Designing a nanobody against a Hyphomicrobium aryl-sulfate sulfotransferase

The target is a protein annotated as an aryl-sulfate sulfotransferase from an unclassified Hyphomicrobium, and the sequence may be just one domain. The site is mostly helical and mixes charged side chains with aromatic and aliphatic ones.

Target sequence: MSRPVKRSFSLRGHQTSISLEQPFWDALKDAAEKEGKTPAAIVAEIDEARGDSGLSGAVRMWILDYFRRRRALEDYNGGNRD

Starting nanobody: QVQLVESGGGLVQAGGSLRLACIASGRIFGSLDMAWFRQAPGKEREFVAAISHTGRSTYYGESVKGRFTISRDNAKNTVYLQMNRLKPEDTAVYFCAAGVILRSNIYDPKKYAFWGQGTQVTVSS

Folding the sequences together gives this model.
């Protein structure tokens, strides 16, 4: 299990830090690329929506939910992607 | 492909109510963010309302906020639009749309992958 890596972001004019294990950083980067966004932009959206939950945990949950939904949609639309 | 079928449109007098439904095919529905857009003749497609795949977040266009309510029933693969206090300006074809949509993209019709064929709502004065 990877140790969390801390990174800082400027979100709405304030510095915010989150700690994620490297696989989560990689997945966040992949999601951002797929959406044509920066990782910071994705984190900012999550931060706006999270209520009382901690931001690092909210980002992990968002990543899991996003890729599960994307995979389900791709599988549903068929196997003829080749 | 996801197929979306709208129903519940019709003719109603100003001040009246209608409830639109959109039924989605297949079990992917629980993974989809859902929205309603509308288009009057000669106008661009306008965002009406959206609901996240979990149902926990809802979004409304300014012209309908307080009058329209979006909801979903994942057991029935259905999203609803309750339209109250209808005005002639609400006259349009209403379209159901779906996708996996970021919050920042929720209002943009170009970001939705799947569309119904629309149902006509006509509000007479």
């Amino acid at each position: 299990m990877s140790r969390p890596v801390k990174r800082s972001f400027s979100l709405r004019g304030h510095q915010t830090s989150i700690s994620l294990e490297q696989p989560f950083w990689d997945a966040l980067k992949d999601a951002a690329e797929k959406e044509g966004k920066t990782p910071a932009a994705i984190v900012a959206e999550i931060d706006e929506a999270r209520g009382d939950s901690g931001l690092s945990g909210a980002v992990r949950m968002w990543i899991l939910d996003y890729f599960r939904r994307r995979r389900a949609l791709e599988d549903y639309n068929g196997g003829n992607r080749d | 492909q996801v197929q979306l079928v709208e129903s519940g449109g019709g003719l109603v007098q100003a001040g009246g109510s209608l409830r639109l439904a959109c039924i989605a095919s297949g079990r992917i529905f629980g993974s989809l963010d859902m929205a309603w857009f509308r288009q009057a003749p000669g106008k661009e497609r306008e965002f009406v309302a959206a609901i996240s795949h979990t149902g926990r977040s809802t979004y409304y266009g300014e012209s309908v906020k307080g009058r329209f309510t979006i909801s979903r029933d994942n057991a029935k693969n259905t999203v609803y639009l309750q339209m109250n206090r209808l005005k002639p300006e609400d006259t349009a074809v209403y379209f159901c749309a779906a996708g996996v949509i970021l919050r920042s993209n929720i209002y943009d019709p170009k970001k939705y992958a799947f569309w119904g064929q629309g149902t006509q709502v006509t509000v007479s004065s």

All structures and effects here are model predictions, untested by experiment. Numbering is sequential along each chain, not by an antibody scheme. Each step edits the template, the best nanobody so far.

At the start, the binder's CDR1 and CDR2 loops gather around target Arg69. CDR3 reaches from target Glu35, Glu45 and Trp62 across to Leu73.

1. What happens with Val100→Ile + Leu102→Phe + Phe114→Pro in CDR3? The predicted effect is negative. Ile100 adds target Leu73 to its contacts, Phe102 trades target Ile42 for Glu45, and Pro114 meets target Tyr76 instead of Leu73. Binder Ser31 and His53 lose their hydrogen bonds to target Arg69, which may outweigh the new packing.

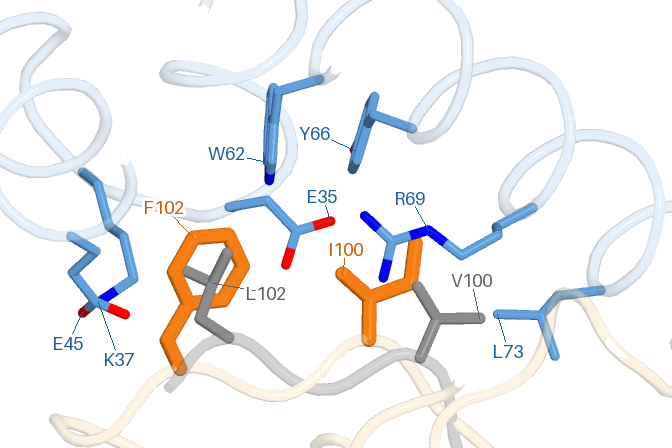
Leu102→Phe and Val100→Ile near target Trp62 and Tyr66, with old side chains gray, new ones orange and target residues blue. Dashes in these pictures mark polar contacts in a single prediction; the description keeps to bonds found in a majority of the models.

2. How does Leu102→Ile + Asn105→Arg fare? This is a better predicted binder and becomes the template. Ile102 exchanges target Ile42 for Tyr66, which binder Val100 stops touching. Asn105 only grazes the target, whereas the longer Arg105 hydrogen-bonds to the backbone of target Glu35. That bond may compensate for bringing a positive charge near target Lys37.

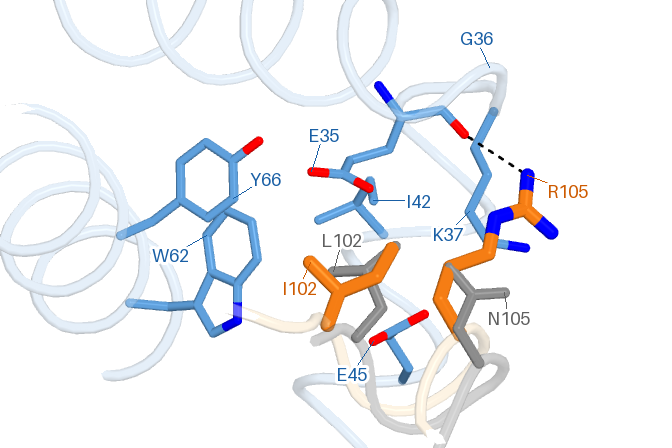
Leu102→Ile and Asn105→Arg beside target Glu35, Lys37 and Trp62.

3. What about Ser31→Glu + Val100→Tyr? The pair is predicted to be severely damaging, with no reliable binding pose. In the template, Ser31 in CDR1 bonds through its backbone to target Arg69, and Val100 rests against target Arg69 and Arg70. Tyrosine may be too bulky there, though the new contacts are unknown.

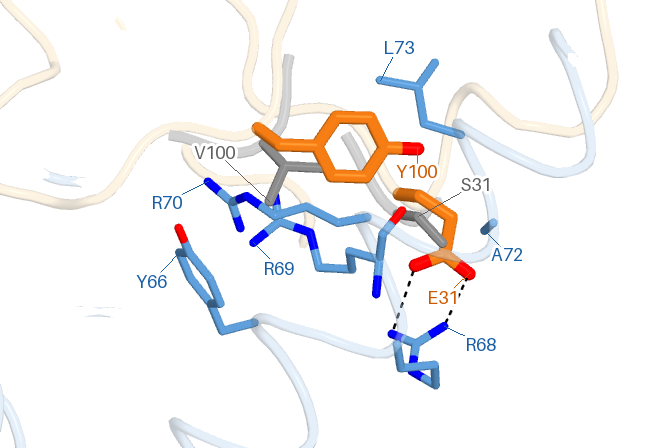
Val100→Tyr and Ser31→Glu near target Tyr66, Arg69 and Arg70.

4. What follows from Arg27→Val + Asp33→Ser + Arg103→Phe? They are expected to hurt badly. In CDR1, Val27 gains packing on target Tyr76, but Ser33 cannot replace aspartate's salt bridge to target Arg69, and binder Ser31 loses its bond there too. Phe103 keeps the backbone bond to target Glu45 but leaves Ala49. The loosened hold on Arg69 is a plausible cause.

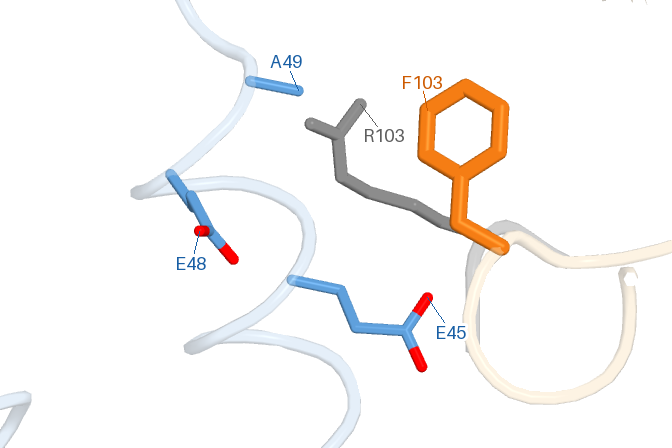
Arg103→Phe beside target Glu45, Glu48 and Ala49.

5. And His53→Ser + Arg103→Tyr + Phe114→Met? The result is a far poorer predicted binder. His53 in CDR2 hydrogen-bonds to target Asp65 and Arg69, while the shorter serine hardly reaches Arg69. Tyr103 loses the backbone bond to target Glu45, and Met114 shifts from target Leu73 and Asn77 to Tyr76. Polar anchors thus disappear on both sides of the site.

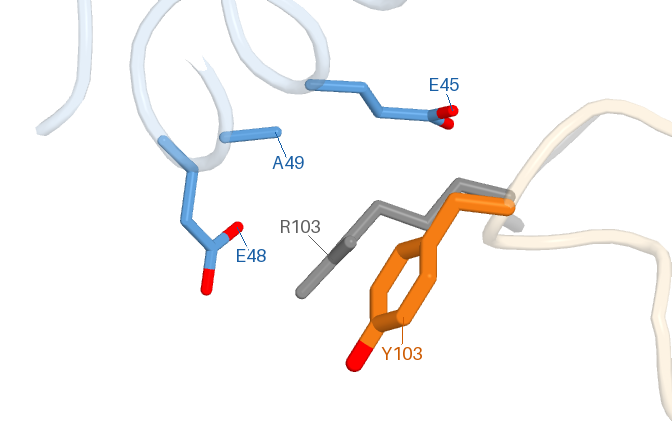
Arg103→Tyr beside target Glu45, Glu48 and Ala49.

6. What does Ile101→Thr + Phe114→Leu do? It is predicted to be advantageous, and both edits enter the template. Ile101 has no consistent contact, but Thr101 offers a hydroxyl and hydrogen-bonds to target Glu35. Leu114 keeps target Leu73 and Asn77 and adds Tyr76. Either gain could contribute, although binder Ser104 loses a bond to target Lys37.

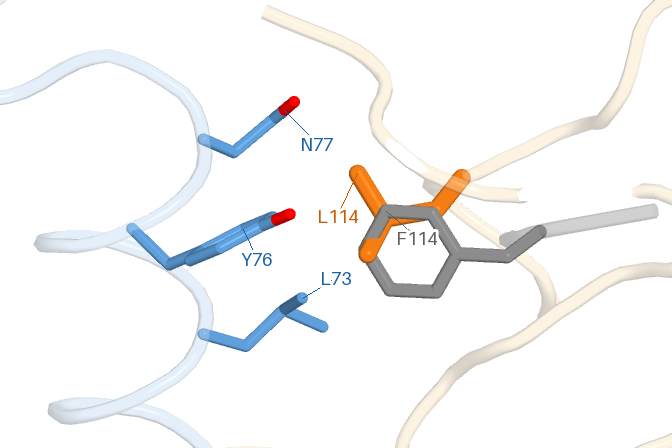
Phe114→Leu against target Leu73, Tyr76 and Asn77.

7. Where does Thr101→Asn + Ser104→Arg lead? The predicted effect is strongly negative, and the nanobody cannot be placed with confidence. The edits replace the hydroxyls that bond to target Glu35 and Glu45. Ser104 holds Glu45 through both backbone and side chain, a close arrangement that may leave no room for arginine.

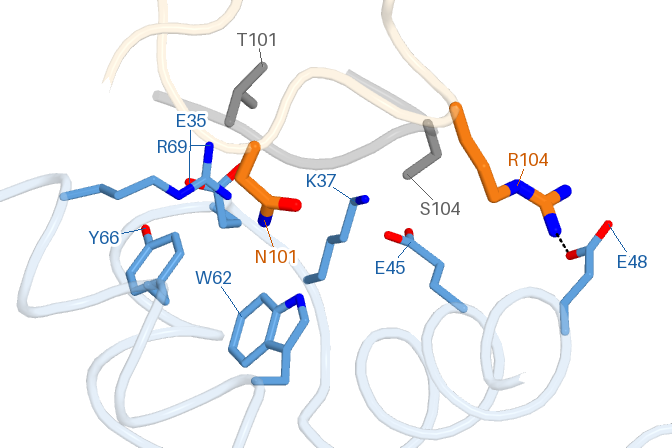
Thr101→Asn and Ser104→Arg near target Glu35 and Glu45.

8. How about Val100→Arg + Arg103→His + Ser104→Lys? This set is expected to hurt greatly and yields no dependable pose. Arg103 now forms a salt bridge with target Glu48, which the shorter, mostly neutral histidine is unlikely to keep. Arg100 would bring positive charge toward target Arg69 and Arg70, and Lys104 removes the hydroxyl that bonds to target Glu45.

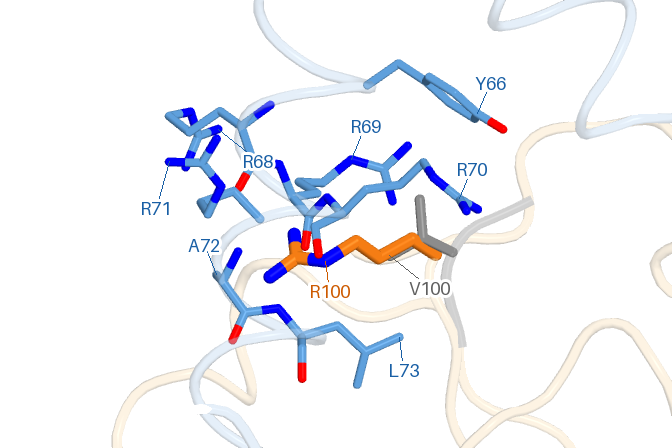
Val100→Arg, laid onto the earlier design's pose, near target Tyr66, Arg69 and Arg70.

9. What comes of Gly99→Phe + Arg103→His + Leu114→Trp? The variant is a much poorer predicted binder, and its placement is uncertain. Gly99 brushes target Leu73 and Leu114 packs against it, so two large rings could crowd that spot. The arginine that pairs with target Glu48 is also gone.

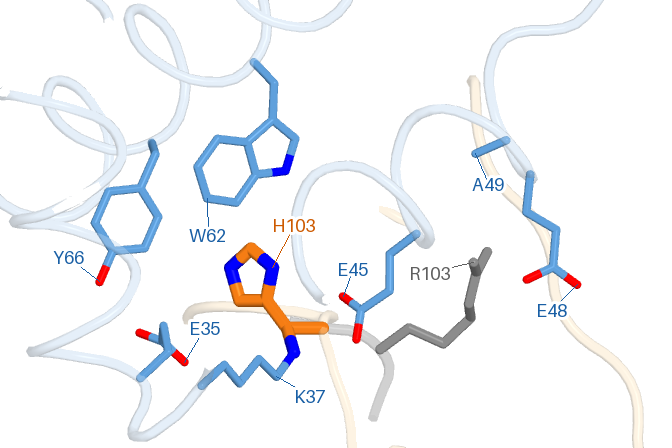
Arg103→His near target Glu45, Glu48 and Ala49.

10. What is the effect of His53→Arg + Ile102→Val + Leu114→Phe? It is predicted to be highly damaging. Arg53 forms a salt bridge with target Asp65 but sets like charge beside Arg69, replacing histidine's hydrogen bonds to both. The smaller Val102 keeps target Glu35 and Trp62 but loses Lys37, Ile42 and Glu45, and Phe114 leaves target Tyr76. Repulsion and thinner packing may both matter.

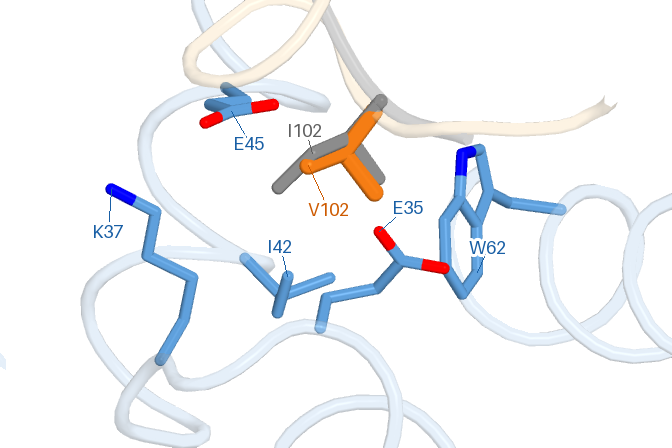
Ile102→Val among target Glu35, Lys37, Ile42, Glu45 and Trp62.

11. How does the nanobody respond to Val100→Ser + Ile102→Leu? The predicted effect is sharply negative, with no trustworthy pose. Leu102 sits against target Trp62 in the confidently placed starting design, so suspicion falls more on Ser100. Serine offers little nonpolar surface to replace valine's packing on target Tyr66, Arg69 and Arg70.

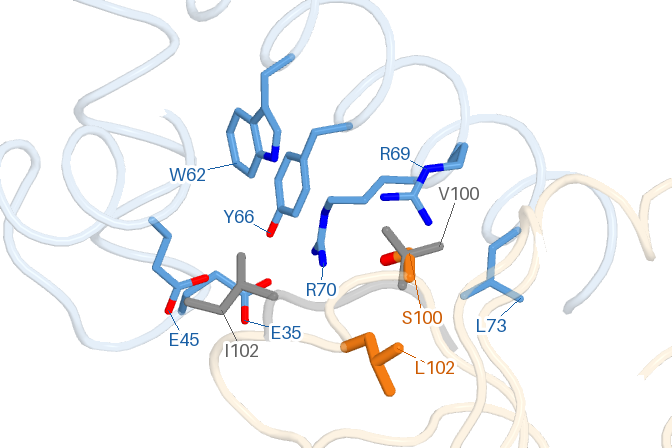
Ile102→Leu and Val100→Ser, laid onto the earlier design's pose, near target Trp62, Tyr66 and Arg69.

12. What happens with Arg105→Tyr + Lys111→Asp in CDR3? Predicted binding is far poorer, and no clear pose emerges. In the template, Arg105 bonds to the backbone of target Glu35, while Lys111 pairs with its carboxylate and bonds to the backbone of target Lys34. Aspartate at 111 could turn that attraction into repulsion.

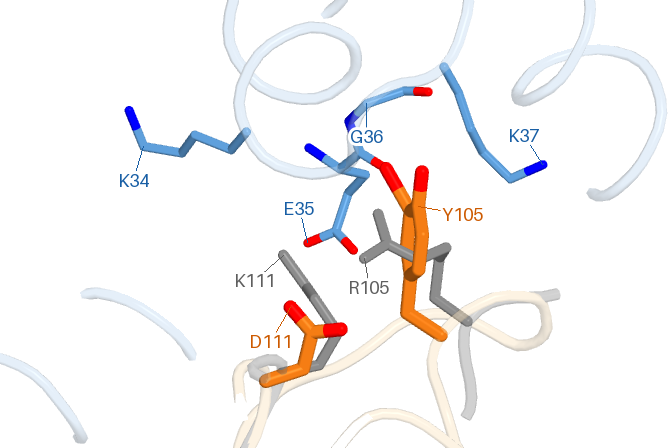
Arg105→Tyr and Lys111→Asp near target Lys34, Glu35 and Lys37.

13. What about Ile28→Lys + Ser31→Gly + Val100→Leu? These are expected to hurt considerably, leaving the pose unresolved. Lys28 puts a charge where isoleucine in CDR1 covers target Leu73 and Tyr76. Glycine may loosen the loop at target Arg69, and leucine may fit the same target residue less well than valine.

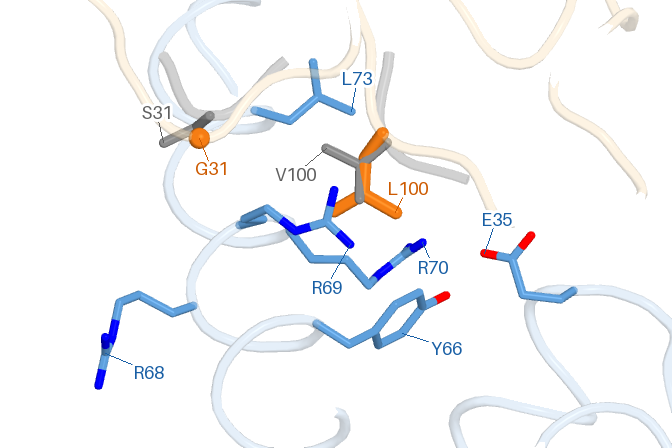
Val100→Leu and Ser31→Gly near target Tyr66, Arg69 and Arg70.

14. And Thr101→Val + Arg105→Ser? This is a poorer predicted binder. Valine has threonine's shape without its hydroxyl, and the bond to target Glu35 vanishes. Ser105 loses the bond to that residue's backbone. Binder Arg103 also lets go of target Glu48, suggesting that the loop's polar contacts support one another.

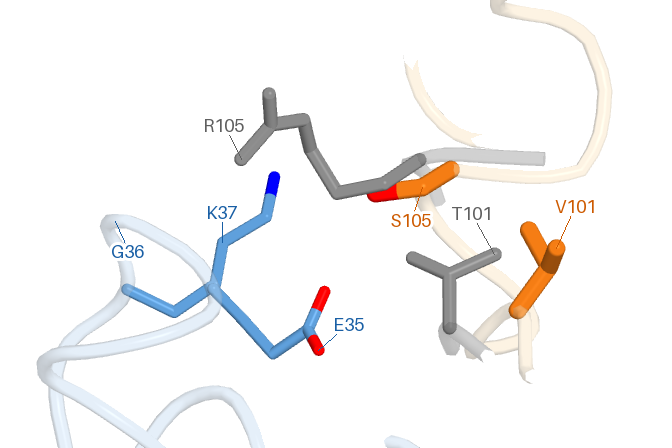
Arg105→Ser and Thr101→Val beside target Glu35, Gly36 and Lys37.

15. What does Ser31→Arg + Val100→Ile do? The predicted damage is large. Arg31 keeps the backbone bond to target Arg69 and gains Ala72, but approaches the like-charged Arg68. Ile100 again reaches target Leu73, while binder Leu114 loses it, and binder Thr101 and Lys111 each lose a hydrogen bond. Repulsion or a nudged CDR3 could be responsible.

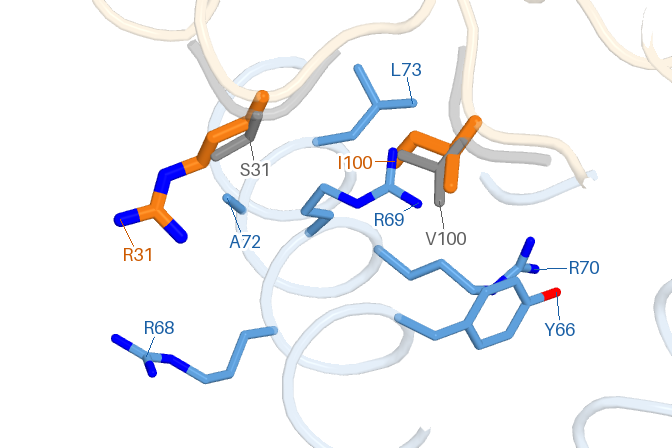
Val100→Ile and Ser31→Arg near target Arg68, Arg69, Ala72 and Leu73.

16. How does Gly30→Ser + Ser31→Tyr + Arg105→Asn fare? The combination is expected to help and becomes the template. Position 30 makes no lasting contact either way. Tyr31 keeps the backbone bond to target Arg69 and adds packing on Ala72 without adding charge. The restored Asn105 now bonds to both backbone and side chain of target Glu35, although binder Lys111 trades its salt bridge there for packing. No edit can be credited alone.

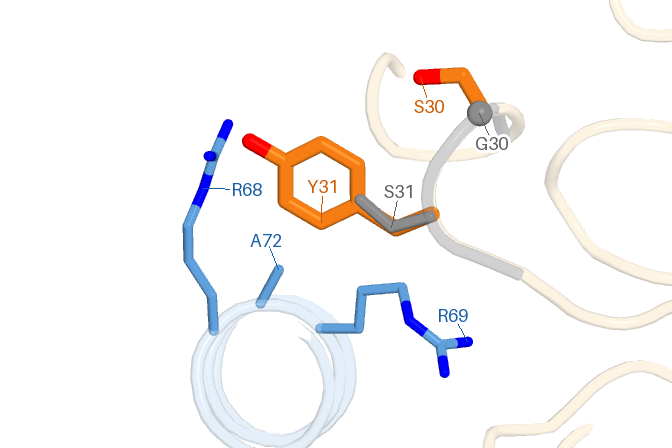
Ser31→Tyr and Gly30→Ser near target Arg68, Arg69 and Ala72.

17. What follows from Arg56→Thr + Thr101→Ile + Asn105→Thr? The predicted effect is negative. Position 56 in CDR2 has no stable contact before or after. Ile101 and Thr105 give up their predecessors' hydrogen bonds to target Glu35, and binder Arg103 loses its salt bridge to target Glu48. The resemblance to step 14 points to Glu35 as an anchor.

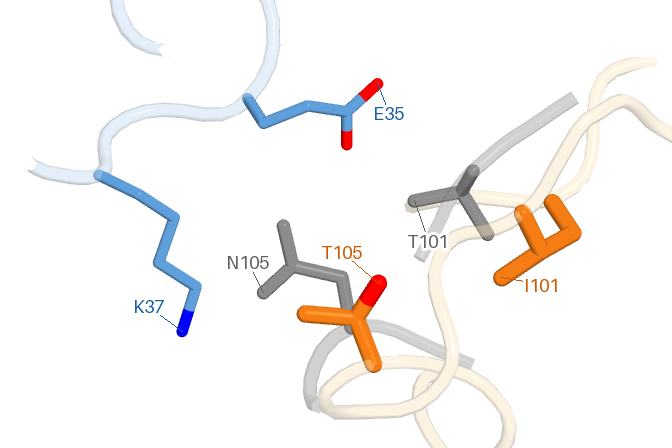
Asn105→Thr and Thr101→Ile beside target Glu35 and Lys37.

18. Where does His53→Asp + Arg103→His lead? It gives a far poorer predicted binder. Asp53 gains a salt bridge to target Arg69 but lies near the like-charged Asp65, mirroring step 10. His103 keeps the backbone bond to target Glu45 yet loses the Glu48 salt bridge. Binder Thr101 and Asn105 each drop a bond to target Glu35, so the harm may spread along CDR3.

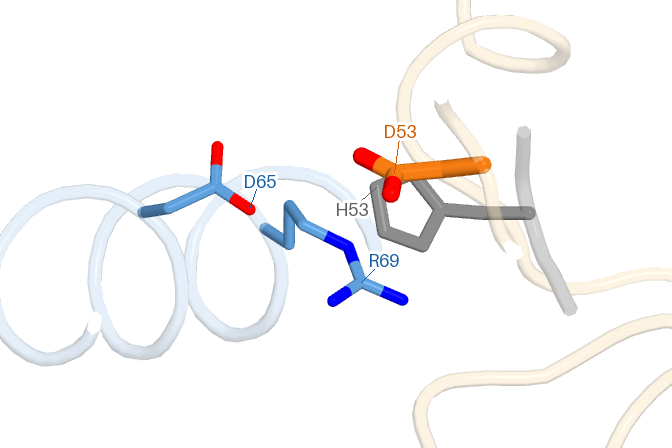
His53→Asp beside target Asp65 and Arg69.

19. What comes of Tyr31→Phe + Thr101→Asp + Ser104→Leu? These edits are predicted to be very damaging, and no convincing pose remains. Phe31 keeps a ring for target Arg69 and Ala72, so the others look more disruptive. Asp101 would face the negative charge of target Glu35, and Leu104 has no hydroxyl for target Glu45.

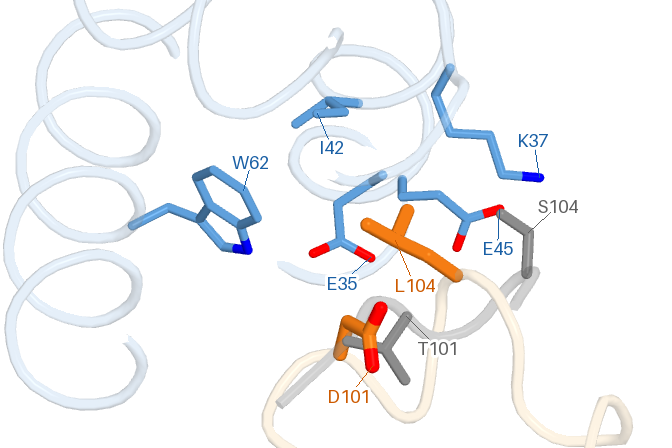
Ser104→Leu and Thr101→Asp near target Glu35 and Glu45.

The best design is the template from step 16, a far better predicted binder than the start, with a confidently modelled interface. Its net edits are Gly30→Ser + Ser31→Tyr + Ile101→Thr + Leu102→Ile + Phe114→Leu.

Final nanobody: QVQLVESGGGLVQAGGSLRLACIASGRIFSYLDMAWFRQAPGKEREFVAAISHTGRSTYYGESVKGRFTISRDNAKNTVYLQMNRLKPEDTAVYFCAAGVTIRSNIYDPKKYALWGQGTQVTVSS

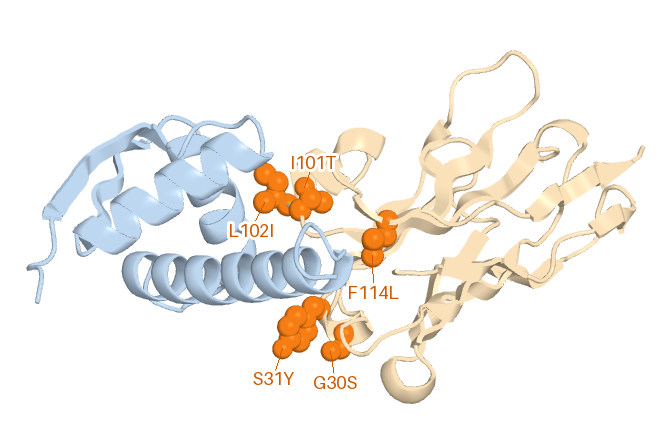
The whole final complex, with the target pale blue, the binder pale orange and side chains that differ from the start as orange spheres.

What does this target want from a binder? Every step combines edits, so preferences at single positions are inferences. Around target Arg69, the predictions favor binder Asp33 for a salt bridge, His53 for hydrogen bonding, Tyr31 for packing and a compact Val100. On the acidic side, they favor Thr101 and a hydrogen-bond donor such as Asn105 for target Glu35, a small hydroxyl at Ser104 for target Glu45, and the long, positive Arg103 for target Glu48. Aliphatic side chains suit the packing positions, with Ile102 against target Trp62 and Ile28 and Leu114 against target Leu73.

The predictions disfavor designs that resize binder Val100, enlarge Ser104, replace Arg103 or lose the hydrogen bonds to target Glu35. They also argue against acidic residues at binder positions 101 and 111, and against a full charge of either sign at 53, where target Asp65 and Arg69 lie side by side.